# Changing a minibinder against the ribonuclease 3 DRBM domain

The target was the double-stranded RNA-binding (DRBM) domain of Dechloromonas aromatica ribonuclease 3: DAKTRLQEWLQGRKKALPRYHLLEATGAAHEQRFEIACEIESPALRTVGHGSSRRIAEQVAAEKALKELLA

The starting design was a helical minibinder of 93 residues: SALKEFLFAVSDLVSEVSHERDSLTPEELSRKVEDFAERNIDLFIRAAREEGISAEEFASFIVDMFAGDDPNSVESIAARQLREALRRLAAAQ

The two are predicted to dock like this:
Amino acid sequence: DAKTRLQEWLQGRKKALPRYHLLEATGAAHEQRFEIACEIESPALRTVGHGSSRRIAEQVAAEKALKELLA
Amino acid sequence: SALKEFLFAVSDLVSEVSHERDSLTPEELSRKVEDFAERNIDLFIRAAREEGISAEEFASFIVDMFAGDDPNSVESIAARQLREALRRLAAAQ
């Protein structure tokens, strides 16, 4: 998955692992929507993902980060 | 809202334990989760009331929101332990 691939990419280059932070949570308890930031120190990069769970939002953010790193 | 405040607090807990996963013993993880639940039980109950759902229902949603795909990940273990702690503490009110 994207989180694992991002971690492996960074570890292969001896860089700090990503950190994930909640930016926003909206909706009713049974229909939550999370906005999660994925922050990478080096190279400096921040992406955002959305999802119904923390895991889903993290995966979306990580996928965006990978796309930027591999571009 | 009480719901948003509680979810931010849980997210902070999950971020903390995820970051410390390589140095955290099972005993230390359990203590962090129990301490969190004790500190936040009033906010949890208030959030459930504001949402019009039972404490049991809300606790189950915590697992859905914060557990990972791997049931043995620190995130999944913490989410399940938090659910049980919140159920117990809410029942004691």

The site ran across the target's strands, from R19 to E24 and over F34, and took in the loop carrying A29, H30 and Q32 and the helical residues R54 and R55. The binder's first helix lay along the strands, while its third helix reached from the loop to the two helical arginines. All structures and binding outcomes here were computed, and none was measured.

Each trial was made on, and compared with, the best design so far, called the reference.

## Trial 1: D64L

Following D64L, predicted binding to the target was reduced. In the binder's third helix, aspartate and leucine alike only grazed target S53, but the neighbouring binder M65 lost its contact with target A29. Leucine may have been a poor trade at a position offering it so little surface to bury against.

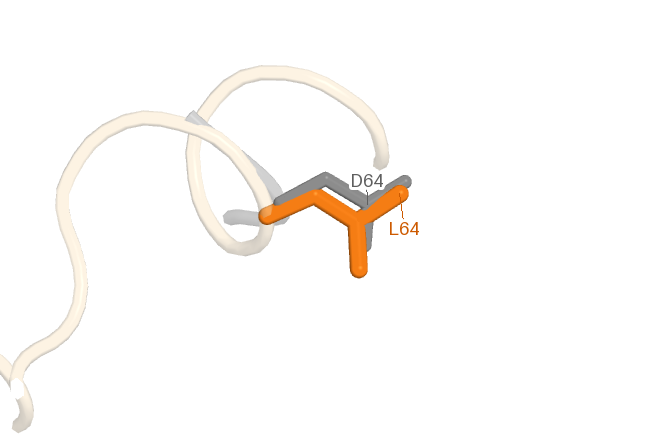
Close-up of D64L, with the old side chain gray and the new one orange; target residues, blue in these views, are too distant to appear here. These views use one predicted model apiece and draw its polar contacts as dashes; only those that persist from model to model count as bonds in the text.

## Trial 2: H19F

Swapping in H19F left an about equally good binder in the prediction, and the reference stayed. Histidine in the first helix had rested against target R19 and hydrogen-bonded to it. Phenylalanine kept the packing without the bond, suggesting that the bond contributed little.

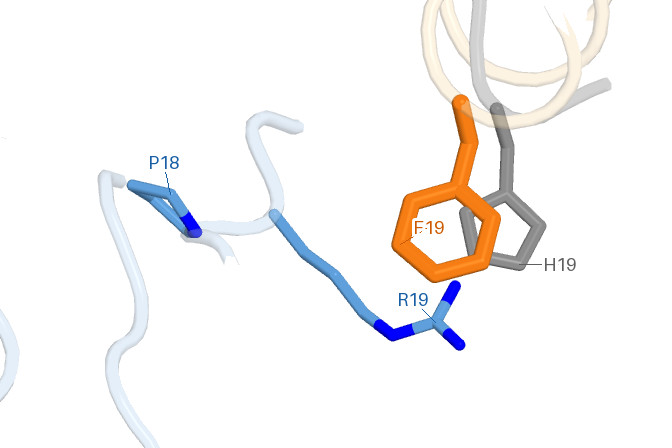
H19F beside target P18 and R19.

## Trial 3: K4S

Against the target, K4S made for a far worse predicted binder. The lysine, near the start of the first helix, had formed a salt bridge with target E24, and the serine variant could not be placed reliably on the target. Serine lacks both the charge and the reach for that pairing, which probably helped secure this end of the helix.

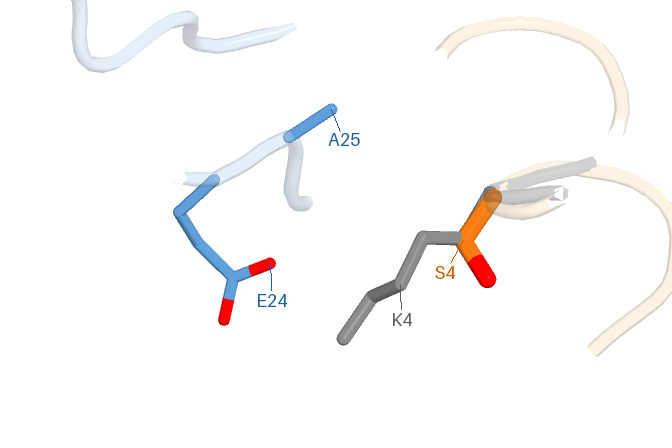
K4S laid onto the reference pose, with target E24 and A25.

## Trial 4: L3F

Following L3F, computed binding was sharply reduced. Binder L3, in the first helix, had sat against A29 in the target's loop; with phenylalanine, the binding arrangement became uncertain. Both side chains are hydrophobic, so the likelier problem was fitting a larger, rigid ring against the loop.

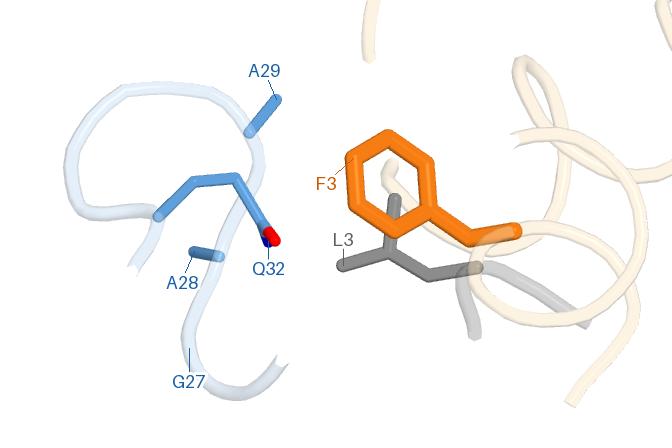
L3F with target G27, A28, A29 and Q32.

## Trial 5: M65R and D69L

Swapping in M65R and D69L left a much weaker predicted binder. M65, in the binder's third helix, had contacted target A29, Q32 and F34 and shared a backbone hydrogen bond with target R54. D69, in the following loop, had lain against target R55 in a salt bridge.

No dependable complex emerged for the variant. It put a charge into a largely nonpolar contact and removed an ion pair at the same time, so the trial could not apportion the loss.

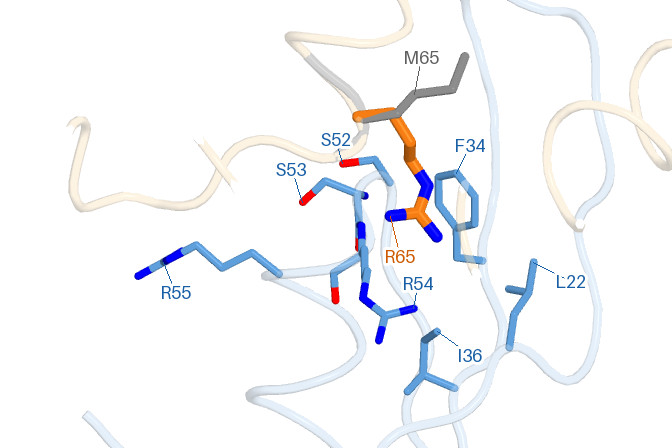
M65R laid onto the reference pose, with target residues including L22, F34, I36, R54 and R55.

## Trial 6: E51I and M65G

Together, E51I and M65G made for a far worse binder in the model. E51, in the binder's second helix, had touched target A29 and hydrogen-bonded to its backbone, a bond that isoleucine's side chain cannot make. Glycine removed the methionine's packing surface and also tends to loosen helices. The variant had no well-defined position on the target, and either change could have been responsible.

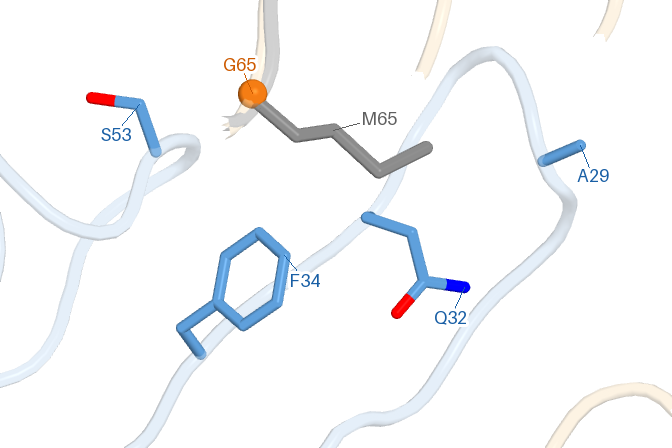
M65G laid onto the reference pose, with target A29, Q32, F34 and S53.

## Trial 7: M65L

Following M65L, predicted binding was enhanced, and this design became the reference. Leucine kept the contacts with target Q32 and F34 and the backbone hydrogen bond with target R54, while giving up target A29. The contacts alone did not explain the gain. Possibly leucine, being less flexible than methionine, paid a smaller price for settling against the aromatic ring.

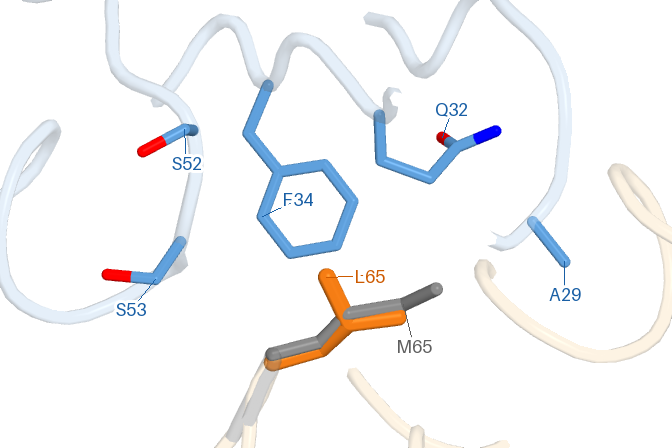
M65L with target A29, Q32, F34, S52 and S53.

## Trial 8: E51W and E75W

Swapping in E51W and E75W left a much weaker binder by prediction, with no trustworthy placement. Binder E51 had been hydrogen-bonded to the backbone of target A29, whereas E75, in the binder's fourth helix, had made no lasting target contact. That made position 51 the more natural suspect, but it was never changed alone, and a bulky tryptophan at 75 might have disturbed the binder itself.

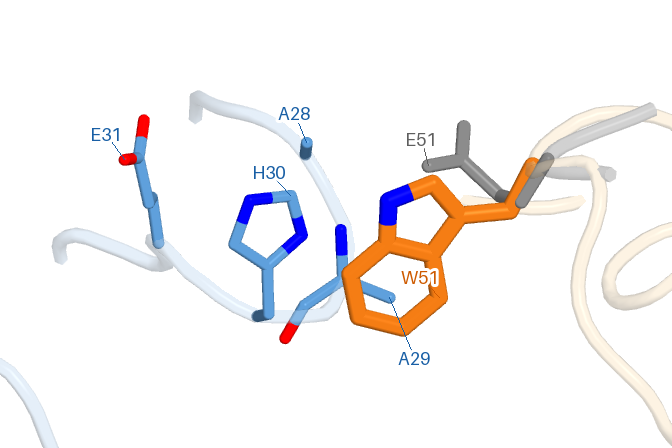
E51W laid onto the reference pose, with target A28, A29, H30 and E31.

## Trial 9: S11D

Against the target, S11D made for a far better predicted binder, and it joined M65L in the reference. The serine, midway along the first helix, had touched target L22 and hydrogen-bonded to target R54. Aspartate kept the L22 contact, added packing against target H21 and a hydrogen bond to the L22 backbone, and formed a salt bridge with R54.

A short carboxylate seemed well suited here, since it could accept a bond from the strand's backbone while pairing with the arginine, tying the binder to both strand and helix.

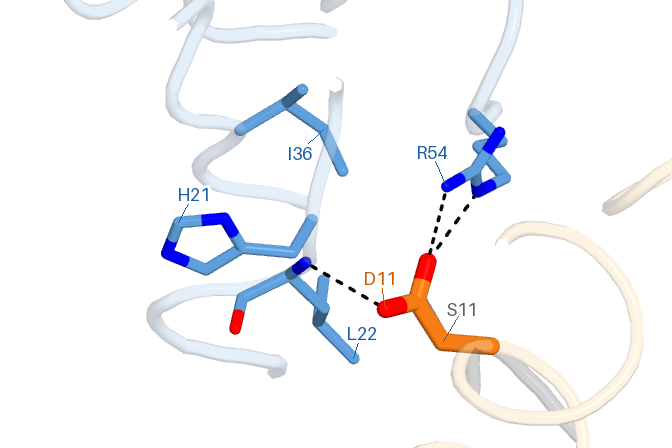
S11D with target H21, L22, I36 and R54.

## Trial 10: D11W

Following D11W, modelled binding was greatly reduced. Tryptophan lost the aspartate's interactions with target H21, L22 and R54 and merely brushed target Y20. The whole binder shifted, so that its L3 left target A29 and its S15 lost a hydrogen bond to the Y20 backbone. The large, uncharged ring apparently could neither fit the original position nor replace its polar bonds.

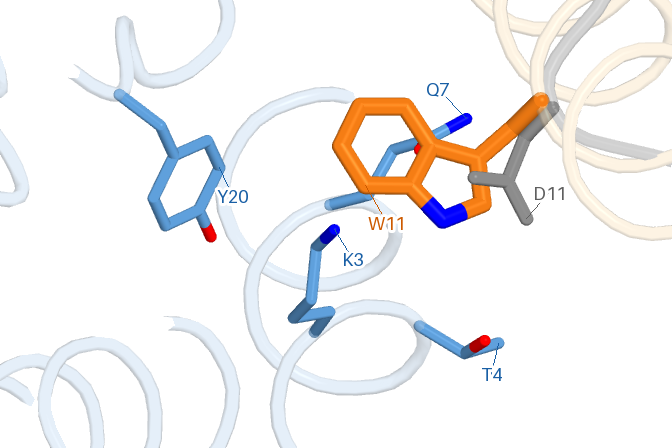
D11W with the old binder laid onto the new pose, showing target K3, T4, Q7 and Y20.

## Trial 11: D12E and F61I

Swapping in D12E and F61I gave a stronger predicted binder, and both were carried into the reference. Position 12, in the first helix, made no persistent target contact with either acid. At position 61, in the third helix, isoleucine lay against target A29 and H30 just as phenylalanine had.

The contacts therefore left the gain unexplained. Glutamate favors helices more than aspartate does, and isoleucine may have fitted the loop more comfortably, but neither change was tested separately.

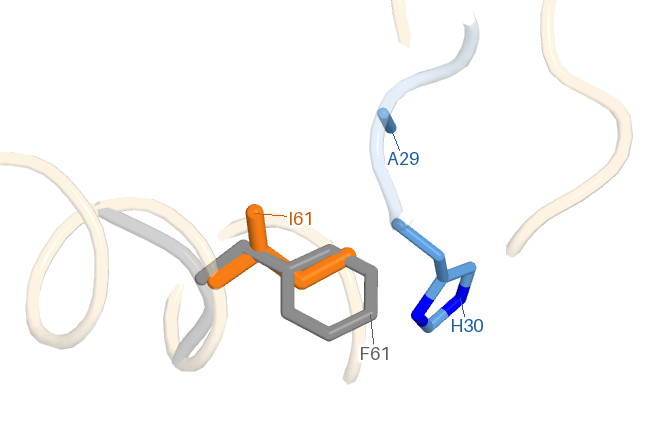
F61I with target A29 and H30.

## Trial 12: D11V

D11V made for a far worse binder in the prediction, which no longer settled on a reliable complex. Valine is close to aspartate in size, but its side chain can neither bond to the backbone of target L22 nor pair with target R54. This suggested that being small was not enough at position 11.

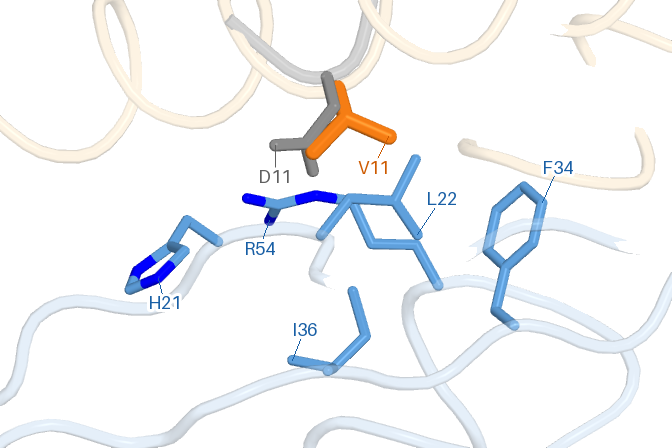
D11V laid onto the reference pose, with target H21, L22, F34, I36 and R54.

## Trial 13: A67W

Following A67W, computed binding was reduced. The alanine, in the loop after the binder's third helix, had lightly touched target R55, while tryptophan found no consistent partner. Binder D69 lost its packing and salt bridge with R55, and binder L3 gained a contact with target A28. The bulky ring may have rearranged the binder's loop, though no particular lost contact could be blamed.

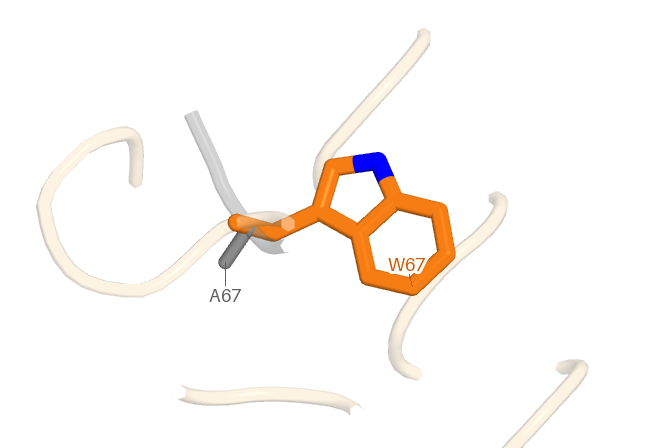
A67W, with no target residue near enough to be drawn.

## Trial 14: E57D

Swapping in E57D left predicted binding about as good as before, and the change was not kept. In the reference, E57 of the third helix lay against target H30 and hydrogen-bonded to it. Aspartate, shorter by a methylene, no longer held that contact, so the interaction appeared dispensable.

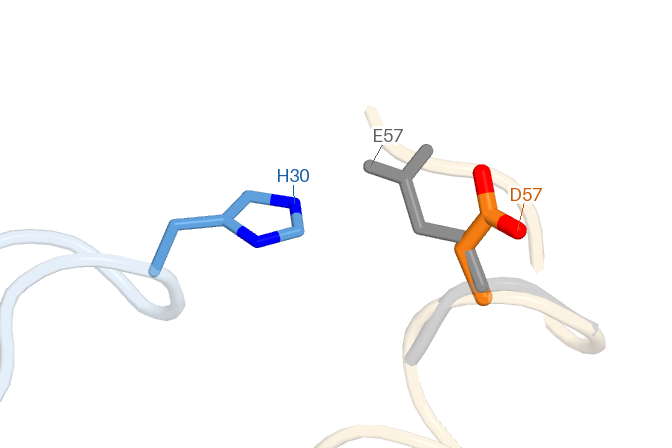
E57D with target H30.

## Trial 15: D11S

Against the target, D11S made for a far worse predicted binder. Restoring serine removed the carboxylate that had linked the target's L22 backbone and R54, and the placement became uncertain. Earlier designs had docked with serine here, and the contacts did not explain that difference, but the direction of the result agreed with trial 9.

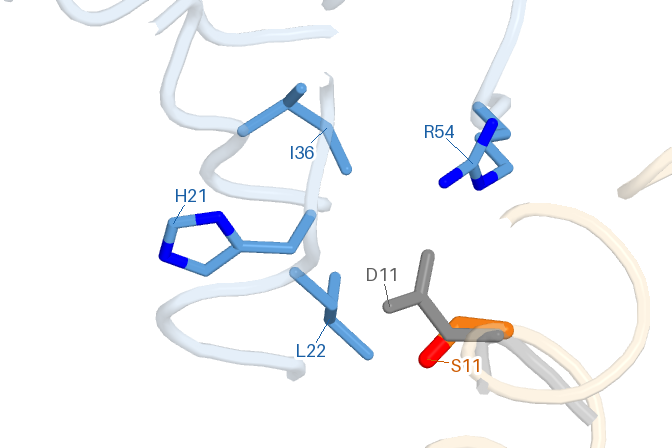
D11S laid onto the reference pose, with target H21, L22, I36 and R54.

## Trial 16: D69A

Following D69A, predicted binding was essentially unaltered, and the reference stayed. This binder loop residue had made a salt bridge with target R55 and a hydrogen bond to target Q59; alanine retained only the packing against R55. Those polar bonds may have gained little over interactions with water. By inference, losing the same salt bridge was unlikely to account by itself for trials 5 and 13.

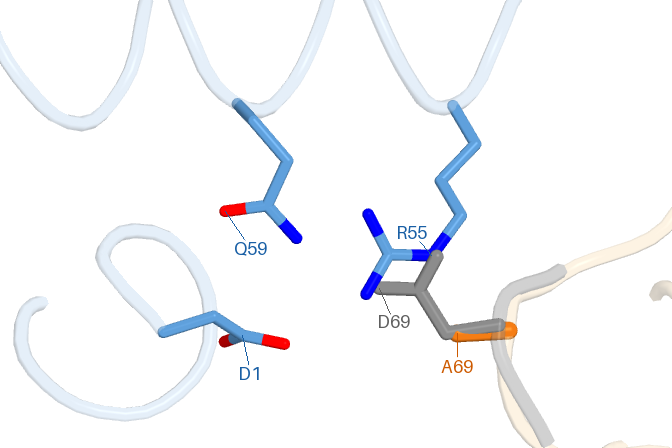
D69A with target D1, R55 and Q59.

## Trial 17: F66M

Swapping in F66M left a much weaker binder in the model. At the end of the third helix, methionine still contacted target F34 and R54, as phenylalanine had. Binder L3 and L7 even gained contacts with target A28 and F34, respectively, so the pattern of contacts did not explain the loss. A flat aromatic ring plausibly suited the target's phenylalanine and arginine in a way that a flexible thioether chain could not.

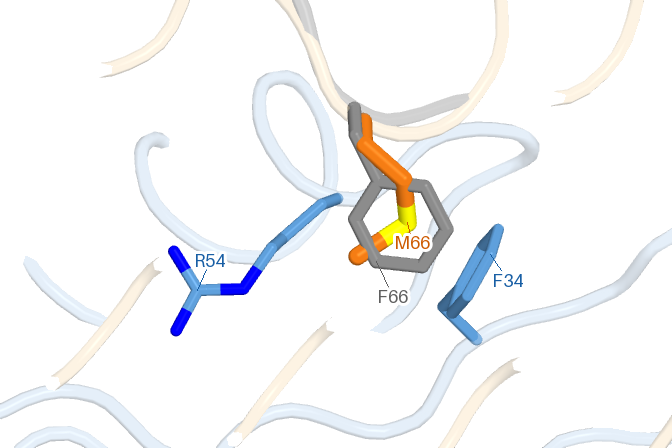
F66M with target F34 and R54.

## The final design

The best design came from trial 11. It carried S11D, D12E, F61I and M65L, had a confidently modelled interface, and was predicted to bind far better than the start.

Its sequence was: SALKEFLFAVDELVSEVSHERDSLTPEELSRKVEDFAERNIDLFIRAAREEGISAEEFASIIVDLFAGDDPNSVESIAARQLREALRRLAAAQ

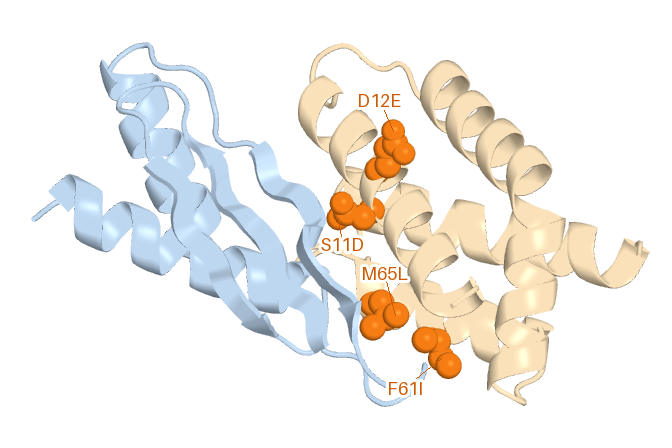
The whole final complex, with the target pale blue, the binder pale orange and the side chains that differ from the start as orange spheres.

## What this target wants from a binder

Above all, the predictions favored aspartate at binder position 11, where it engaged the target's L22 backbone and R54; serine, valine and tryptophan all fared far worse. Against target F34 they favored hydrophobic side chains of particular shapes, with leucine over methionine at binder position 65 and phenylalanine strongly over methionine at 66. Early in the first helix, they favored leucine at 3 against target A29 and lysine at 4 opposite target E24.

The evidence for binder E51, E12 and I61 came only from paired changes, so the predictions supported keeping them without establishing their separate worth. The polar bonds made by binder H19, E57 and D69 could each be given up at little computed cost.

The predictions argued against large aromatic rings at binder positions 3, 11 and 67, against leucine at the marginal position 64, and against removing the charges at 4 and 11. They favored a binder that meets target R54 with a short acid, target E24 with a long basic side chain, and target F34 with closely fitted aliphatic and aromatic groups.